A valine on a helix, its hydrophobic side chain on offer among polar neighbours, marks the site considered here on the UPF0102 protein HNQ80_003915 from Anaerosolibacter. Asparagines and arginines surround it, and a strand runs alongside. The binder is a nanobody.

Target sequence: MKGYNREIGIQGENAAIRYLVNQGYVVIERNYRSRYGEIDIIAKDNNMIVFVEVKTRSNLAYGRPAEAIDYRKTRHLRYTAQQYIQWKGLYDCGCRFDAIEVVIGSLNTRSKINHIRNIIE

Starting nanobody: QVQLQESGGGLVQAGGSLRLSCAASGSLSGIIYFGWYRQAPGKEREQVAGITDDGTTNYADSVKGRFTISRDNDTVYLQMNSLKPEDTAVYYCAAYQLSSSGSGGIKLYWGQGTQVTVSS

All structures and binding outcomes here are computational estimates, and none has been measured. Residues are numbered sequentially along each chain, not by an antibody scheme.

At the start, the nanobody's Tyr33 and Tyr96 rest against that valine, target Val21, while its framework Gln47 hydrogen-bonds to the valine's backbone. CDR2 faces target Arg18, Asn22 and Arg110, and CDR3 reaches from the helix to target Val27 and Arg30. Each round mutates the running best nanobody and is judged against it.

Round 1 tries Y33G in CDR1, and predicted binding is far weaker. The tyrosine lies against target Val21 and Asn22, whereas the glycine variant cannot be placed reliably on the target. Removing the side chain probably leaves this part of the helix uncovered. The starting design remains the running best.

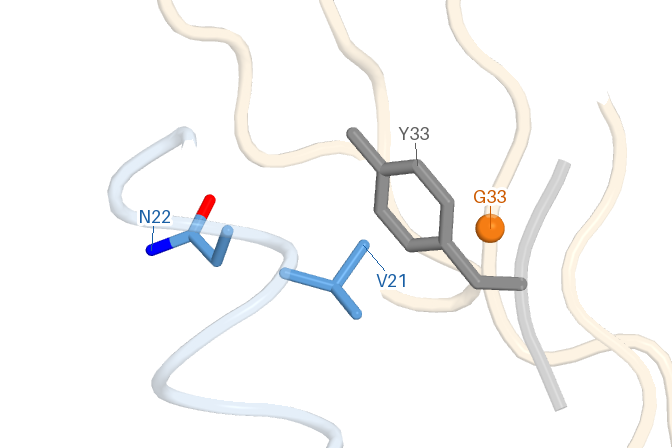
Y33G beside target Val21 and Asn22, with the old side chain in gray, the new residue in orange and the target's residues in blue. In every panel, a dashed line is a polar contact in that particular model; some don't hold up in repeat predictions, and the text doesn't count them.

Round 2 makes Y33F, which is predicted to strengthen binding. Phenylalanine keeps the ring against target Val21 and Asn22 and sheds only the hydroxyl. Elsewhere, binder Thr52 gains contact with target Asn22, and the backbone of binder Ser99 loses its hydrogen bond to target Arg30. A less polar ring may suit the valine better, since burying a hydroxyl without a partner is costly. Y33F is carried forward.

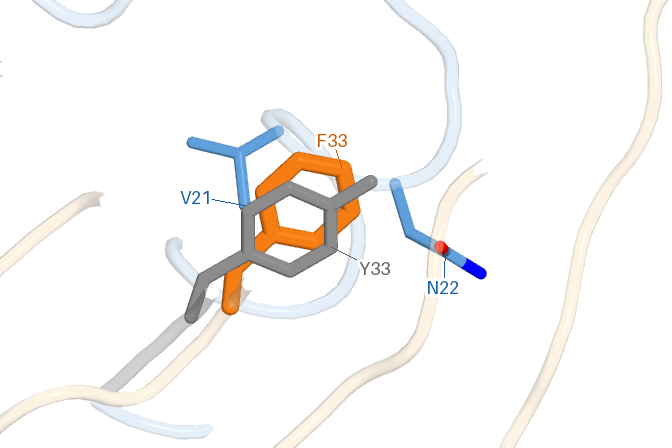
Y33F with target Val21 and Asn22.

In round 3, T56I in CDR2 leaves predicted binding about the same. In the running best, the threonine only grazes target Asn22 and Arg110. Isoleucine settles against that arginine, but the closer contact brings no evident benefit, and threonine stays.

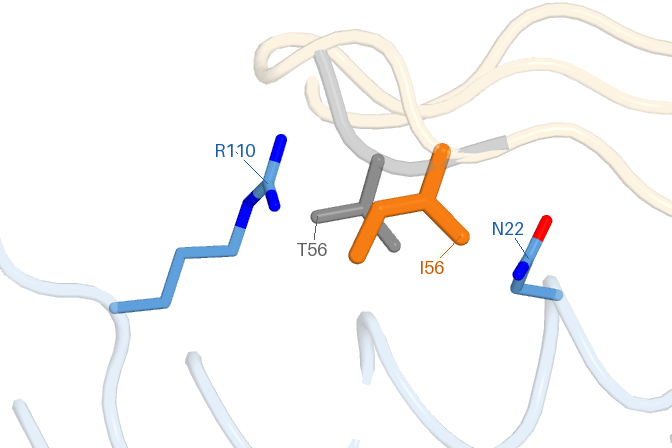
T56I with target Asn22 and Arg110.

Round 4 introduces L98V in CDR3, and the modelled interaction hardly changes. Leucine sits against target Asn14 and Ile17, while the shorter valine just brushes those residues and target Arg30. Some loosening is apparently tolerated here. The running best keeps leucine.

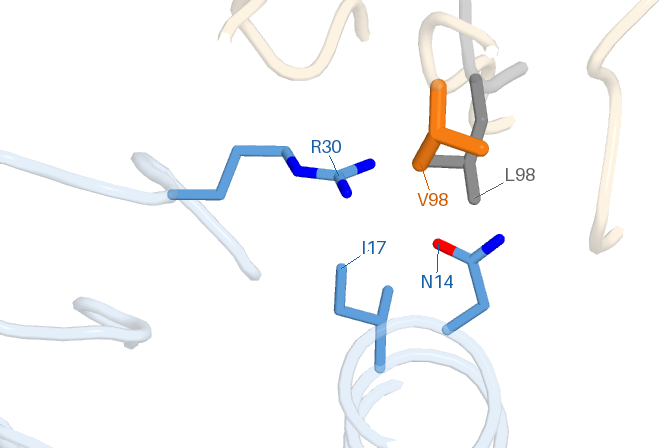
L98V near target Asn14, Ile17 and Arg30.

Round 5 tests I32G in CDR1, which is computed to be unfavorable. Isoleucine leans on target Arg18, and glycine scarcely reaches it. A new hydrogen bond from the backbone of binder Ser99 to target Asn14 does not compensate. Arginine has a hydrocarbon stem beneath its charged tip, so lost nonpolar contact is a plausible cause, as is a floppier loop. Isoleucine stays.

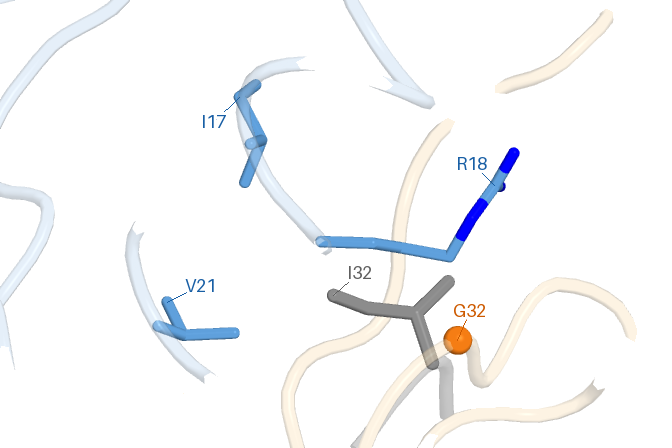
I32G with target Ile17, Arg18 and Val21.

With L98A in round 6, the modelled interaction gets weaker. The leucine's contacts with target Asn14 and Ile17 disappear, leaving alanine with only a faint touch on target Arg30. Valine, which still brushes the helix, is tolerated, so alanine seems to fall below the size this position needs. The mutation is dropped.

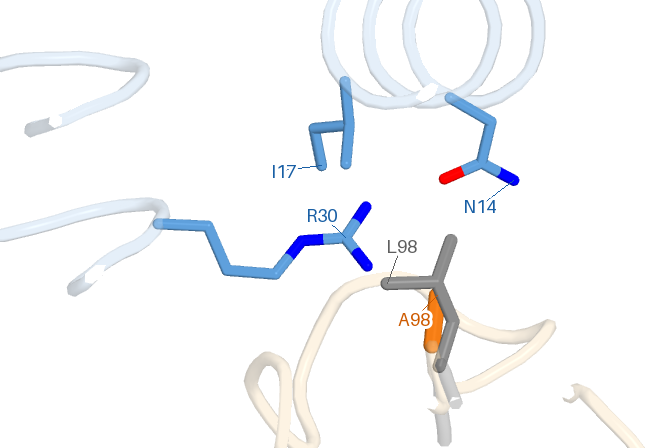
L98A near target Asn14, Ile17 and Arg30.

Round 7 brings D53P in CDR2, and by the model the variant is far less likely to bind. The aspartate lies against target Arg18 and forms a salt bridge with it; with proline, no dependable binding arrangement emerges. Proline both removes the negative charge and restricts the backbone, and either effect could be responsible. Aspartate is retained.

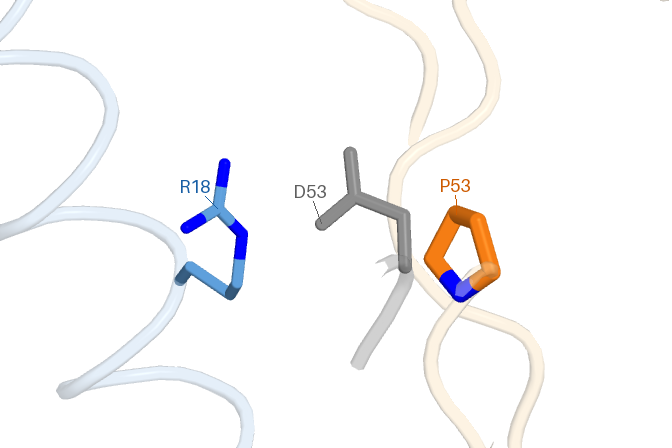
D53P with target Arg18.

Round 8 makes N58S in CDR2, and predicted binding is stronger. The binder's asparagine presses against target Asn22 and hydrogen-bonds to its backbone. Serine keeps the backbone bond and also bonds to the side chain, suggesting that a small hydroxyl group fits this polar spot more closely. The backbone of binder Ser99 also regains its bond to target Arg30. The running best is now Y33F+N58S.

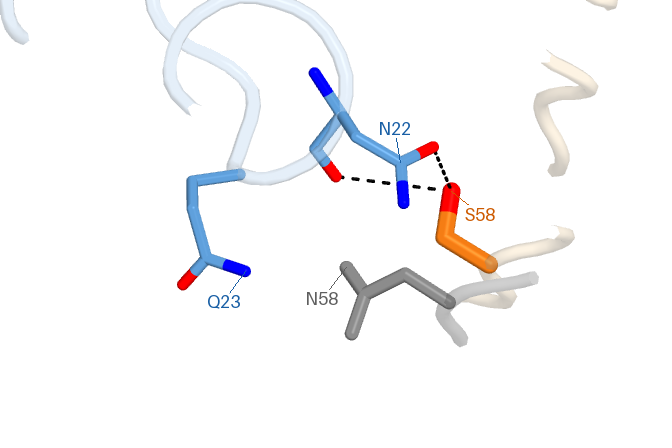
N58S beside target Asn22 and Gln23.

Round 9 combines D54E+L98Y, a pair predicted to weaken binding greatly. Beforehand, Asp54 in CDR2 skims target Arg18 and Arg110, and binder Leu98 nestles among target Asn14, Ile17 and Arg30. Afterwards, the nanobody has no reliable placement. Tyrosine may be too bulky for the leucine's space, but neither mutation is tested alone, so the cause stays open. Both are discarded.

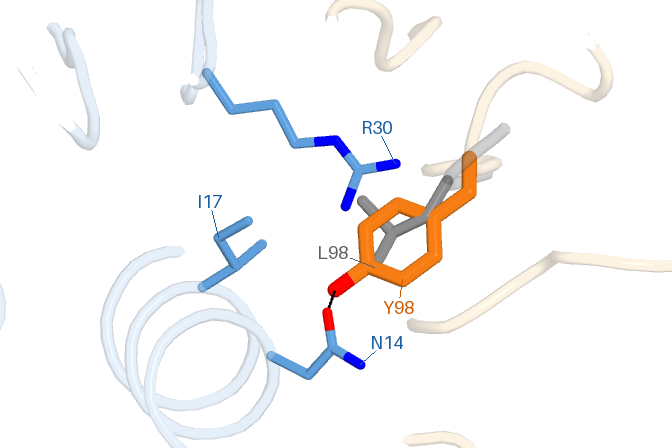
L98Y with target Asn14, Ile17 and Arg30.

In round 10, F33V is computed to be strongly unfavorable. The phenylalanine covers target Val21 and Asn22, and the valine variant yields no convincing complex. Taken with the glycine and tyrosine results, this suggests that being hydrophobic is insufficient and that the position needs the reach and flat face of a ring. Phenylalanine stays.

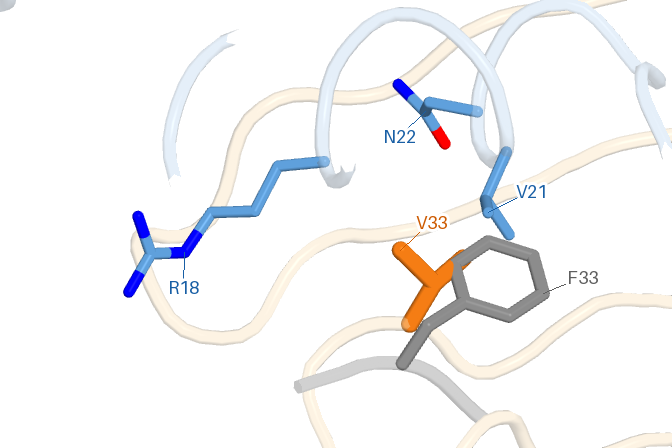
F33V with target Arg18, Val21 and Asn22.

Round 11 repeats T56I, now alongside N58S, and predicted binding is essentially unchanged. Here the threonine hydrogen-bonds to target Arg110, and isoleucine replaces that bond with packing against the same residue. The two kinds of contact appear roughly interchangeable, and the mutation is not kept.

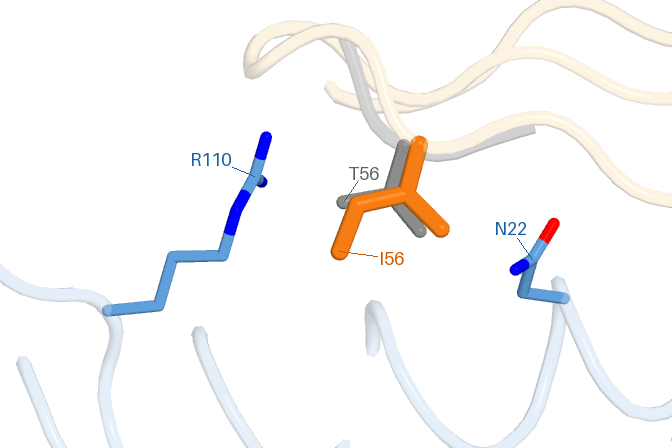
T56I beside target Asn22 and Arg110.

Round 12 tries Y96I in CDR3, and the modelled interaction gets much weaker. The tyrosine spans helix and strand, touching target Val21 and Val27 and hydrogen-bonding to the latter's backbone. With isoleucine, the model cannot settle on a bound position. This shorter side chain has no group to make the bond and probably cannot span the gap. Tyrosine remains.

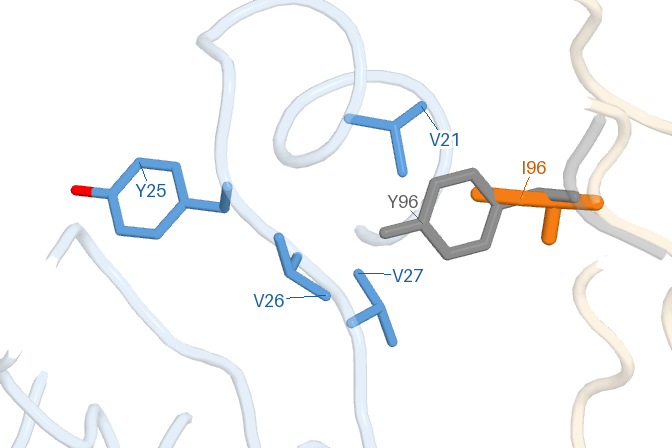
Y96I with target Val21, Tyr25, Val26 and Val27.

Round 13 pairs T57I+S99T, and the resulting design is more likely to bind, by the model. Position 57 in CDR2 makes only glancing contact with target Asn22, before and after. In CDR3, the backbone bond from Ser99 to target Arg30 gives way to a light touch from threonine. These contacts do not explain the gain, and neither mutation can be credited alone. Both join the running best.

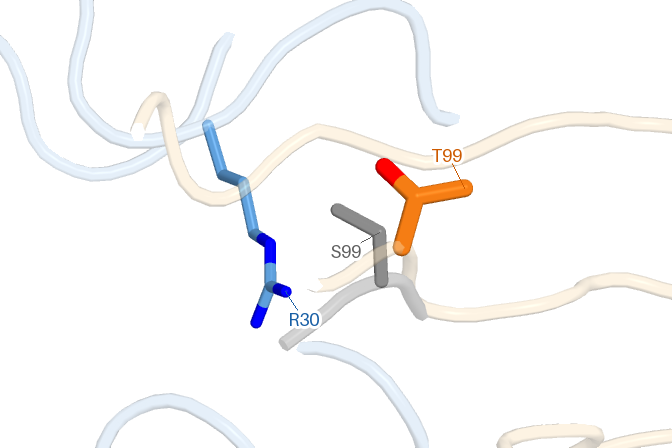
S99T with target Arg30.

With G50R in round 14, predicted binding is much weaker. This CDR2 glycine lies just within reach of target Asn22, and the arginine variant finds no trustworthy fit. A long, charged side chain probably has too little room between the nanobody and the helix. Glycine is kept.

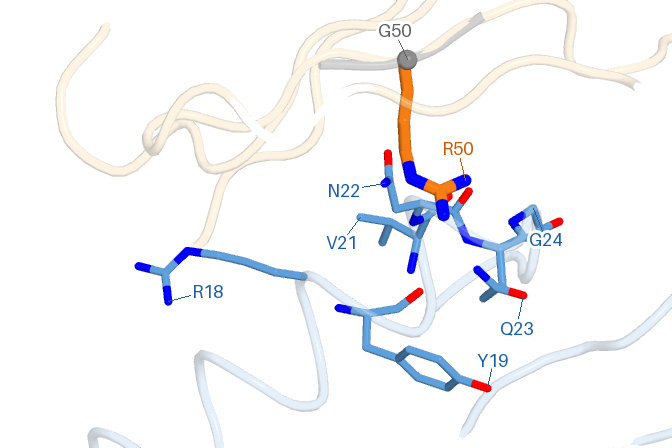
G50R laid onto the earlier design's pose, with target Arg18, Tyr19, Val21, Asn22, Gln23 and Gly24.

Round 15 makes Y96F, which is predicted to weaken binding sharply. Tyrosine contacts target Val21 and Val27 and bonds to the Val27 backbone; phenylalanine retains the ring, yet gives no credible complex. Since only the hydroxyl is removed, its hydrogen bond is the likely requirement, which also fits the isoleucine result. Compare round 2, where the same substitution helps at a tyrosine with no hydrogen bond to the target. Binder Tyr96 stays.

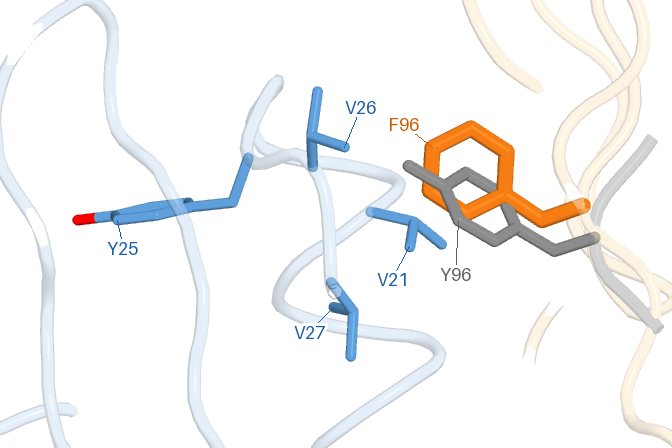
Y96F with target Val21, Tyr25, Val26 and Val27.

Round 16 introduces G105W in CDR3, and it is computed to be highly unfavorable. The glycine's backbone hydrogen-bonds to target Arg30, which tryptophan merely grazes. Binder Leu98 also loses its contact with that arginine, while binder Ile106 gains one. The large side chain may disturb a loop shape that glycine permits, and the mutation is rejected.

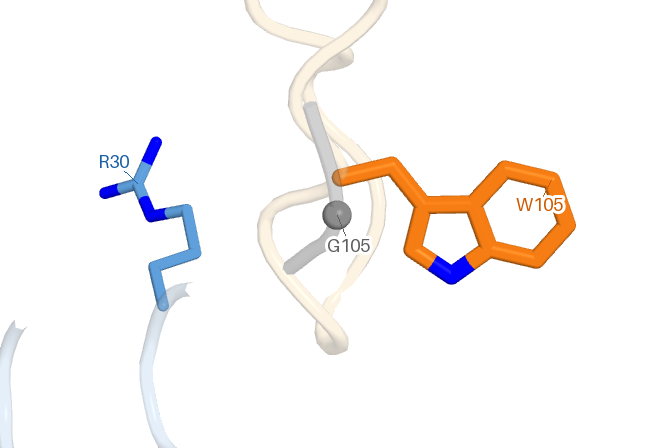
G105W beside target Arg30.

The overall best is the design from round 13, Y33F+T57I+N58S+S99T. Its predicted binding is far stronger than that of the starting nanobody, although confidence in the modelled interface is only moderate.

Final nanobody: QVQLQESGGGLVQAGGSLRLSCAASGSLSGIIFFGWYRQAPGKEREQVAGITDDGTISYADSVKGRFTISRDNDTVYLQMNSLKPEDTAVYYCAAYQLTSSGSGGIKLYWGQGTQVTVSS

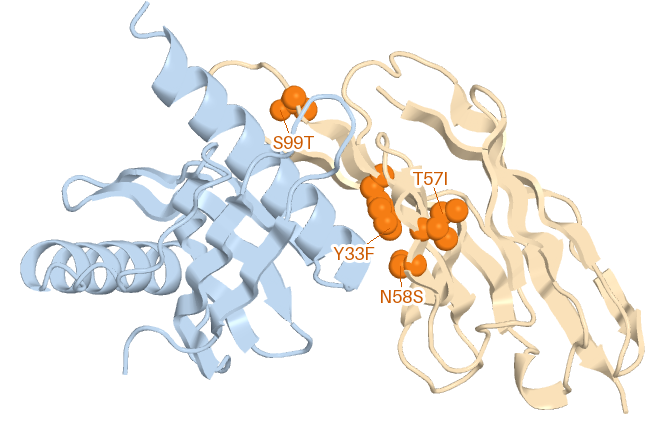
The whole final complex, with the target in pale blue, the binder in pale orange and the side chains that differ from the start as orange spheres.

Against this target, the predictions favor aromatic cover for target Val21: phenylalanine at binder position 33, and at 96 a tyrosine whose hydroxyl can reach the backbone of target Val27. Target Arg18 is well served by the nonpolar side chain of binder Ile32 and the negative charge of binder Asp53. For target Asn22, the preferred partner is a small hydrogen-bonding residue, serine, at binder position 58.

Elsewhere on the binder, the predictions favor a medium aliphatic side chain at 98, leucine or valine, and accept either threonine or isoleucine at 56. Ile57 and Thr99 are favored as a pair, for reasons that remain unclear. The changes to avoid, by the model, are losing the ring at 33 or the hydroxyl at 96, cutting 32 back to glycine or 98 to alanine, placing proline at 53, combining D54E+L98Y, and putting bulky side chains in place of the glycines at 50 and 105.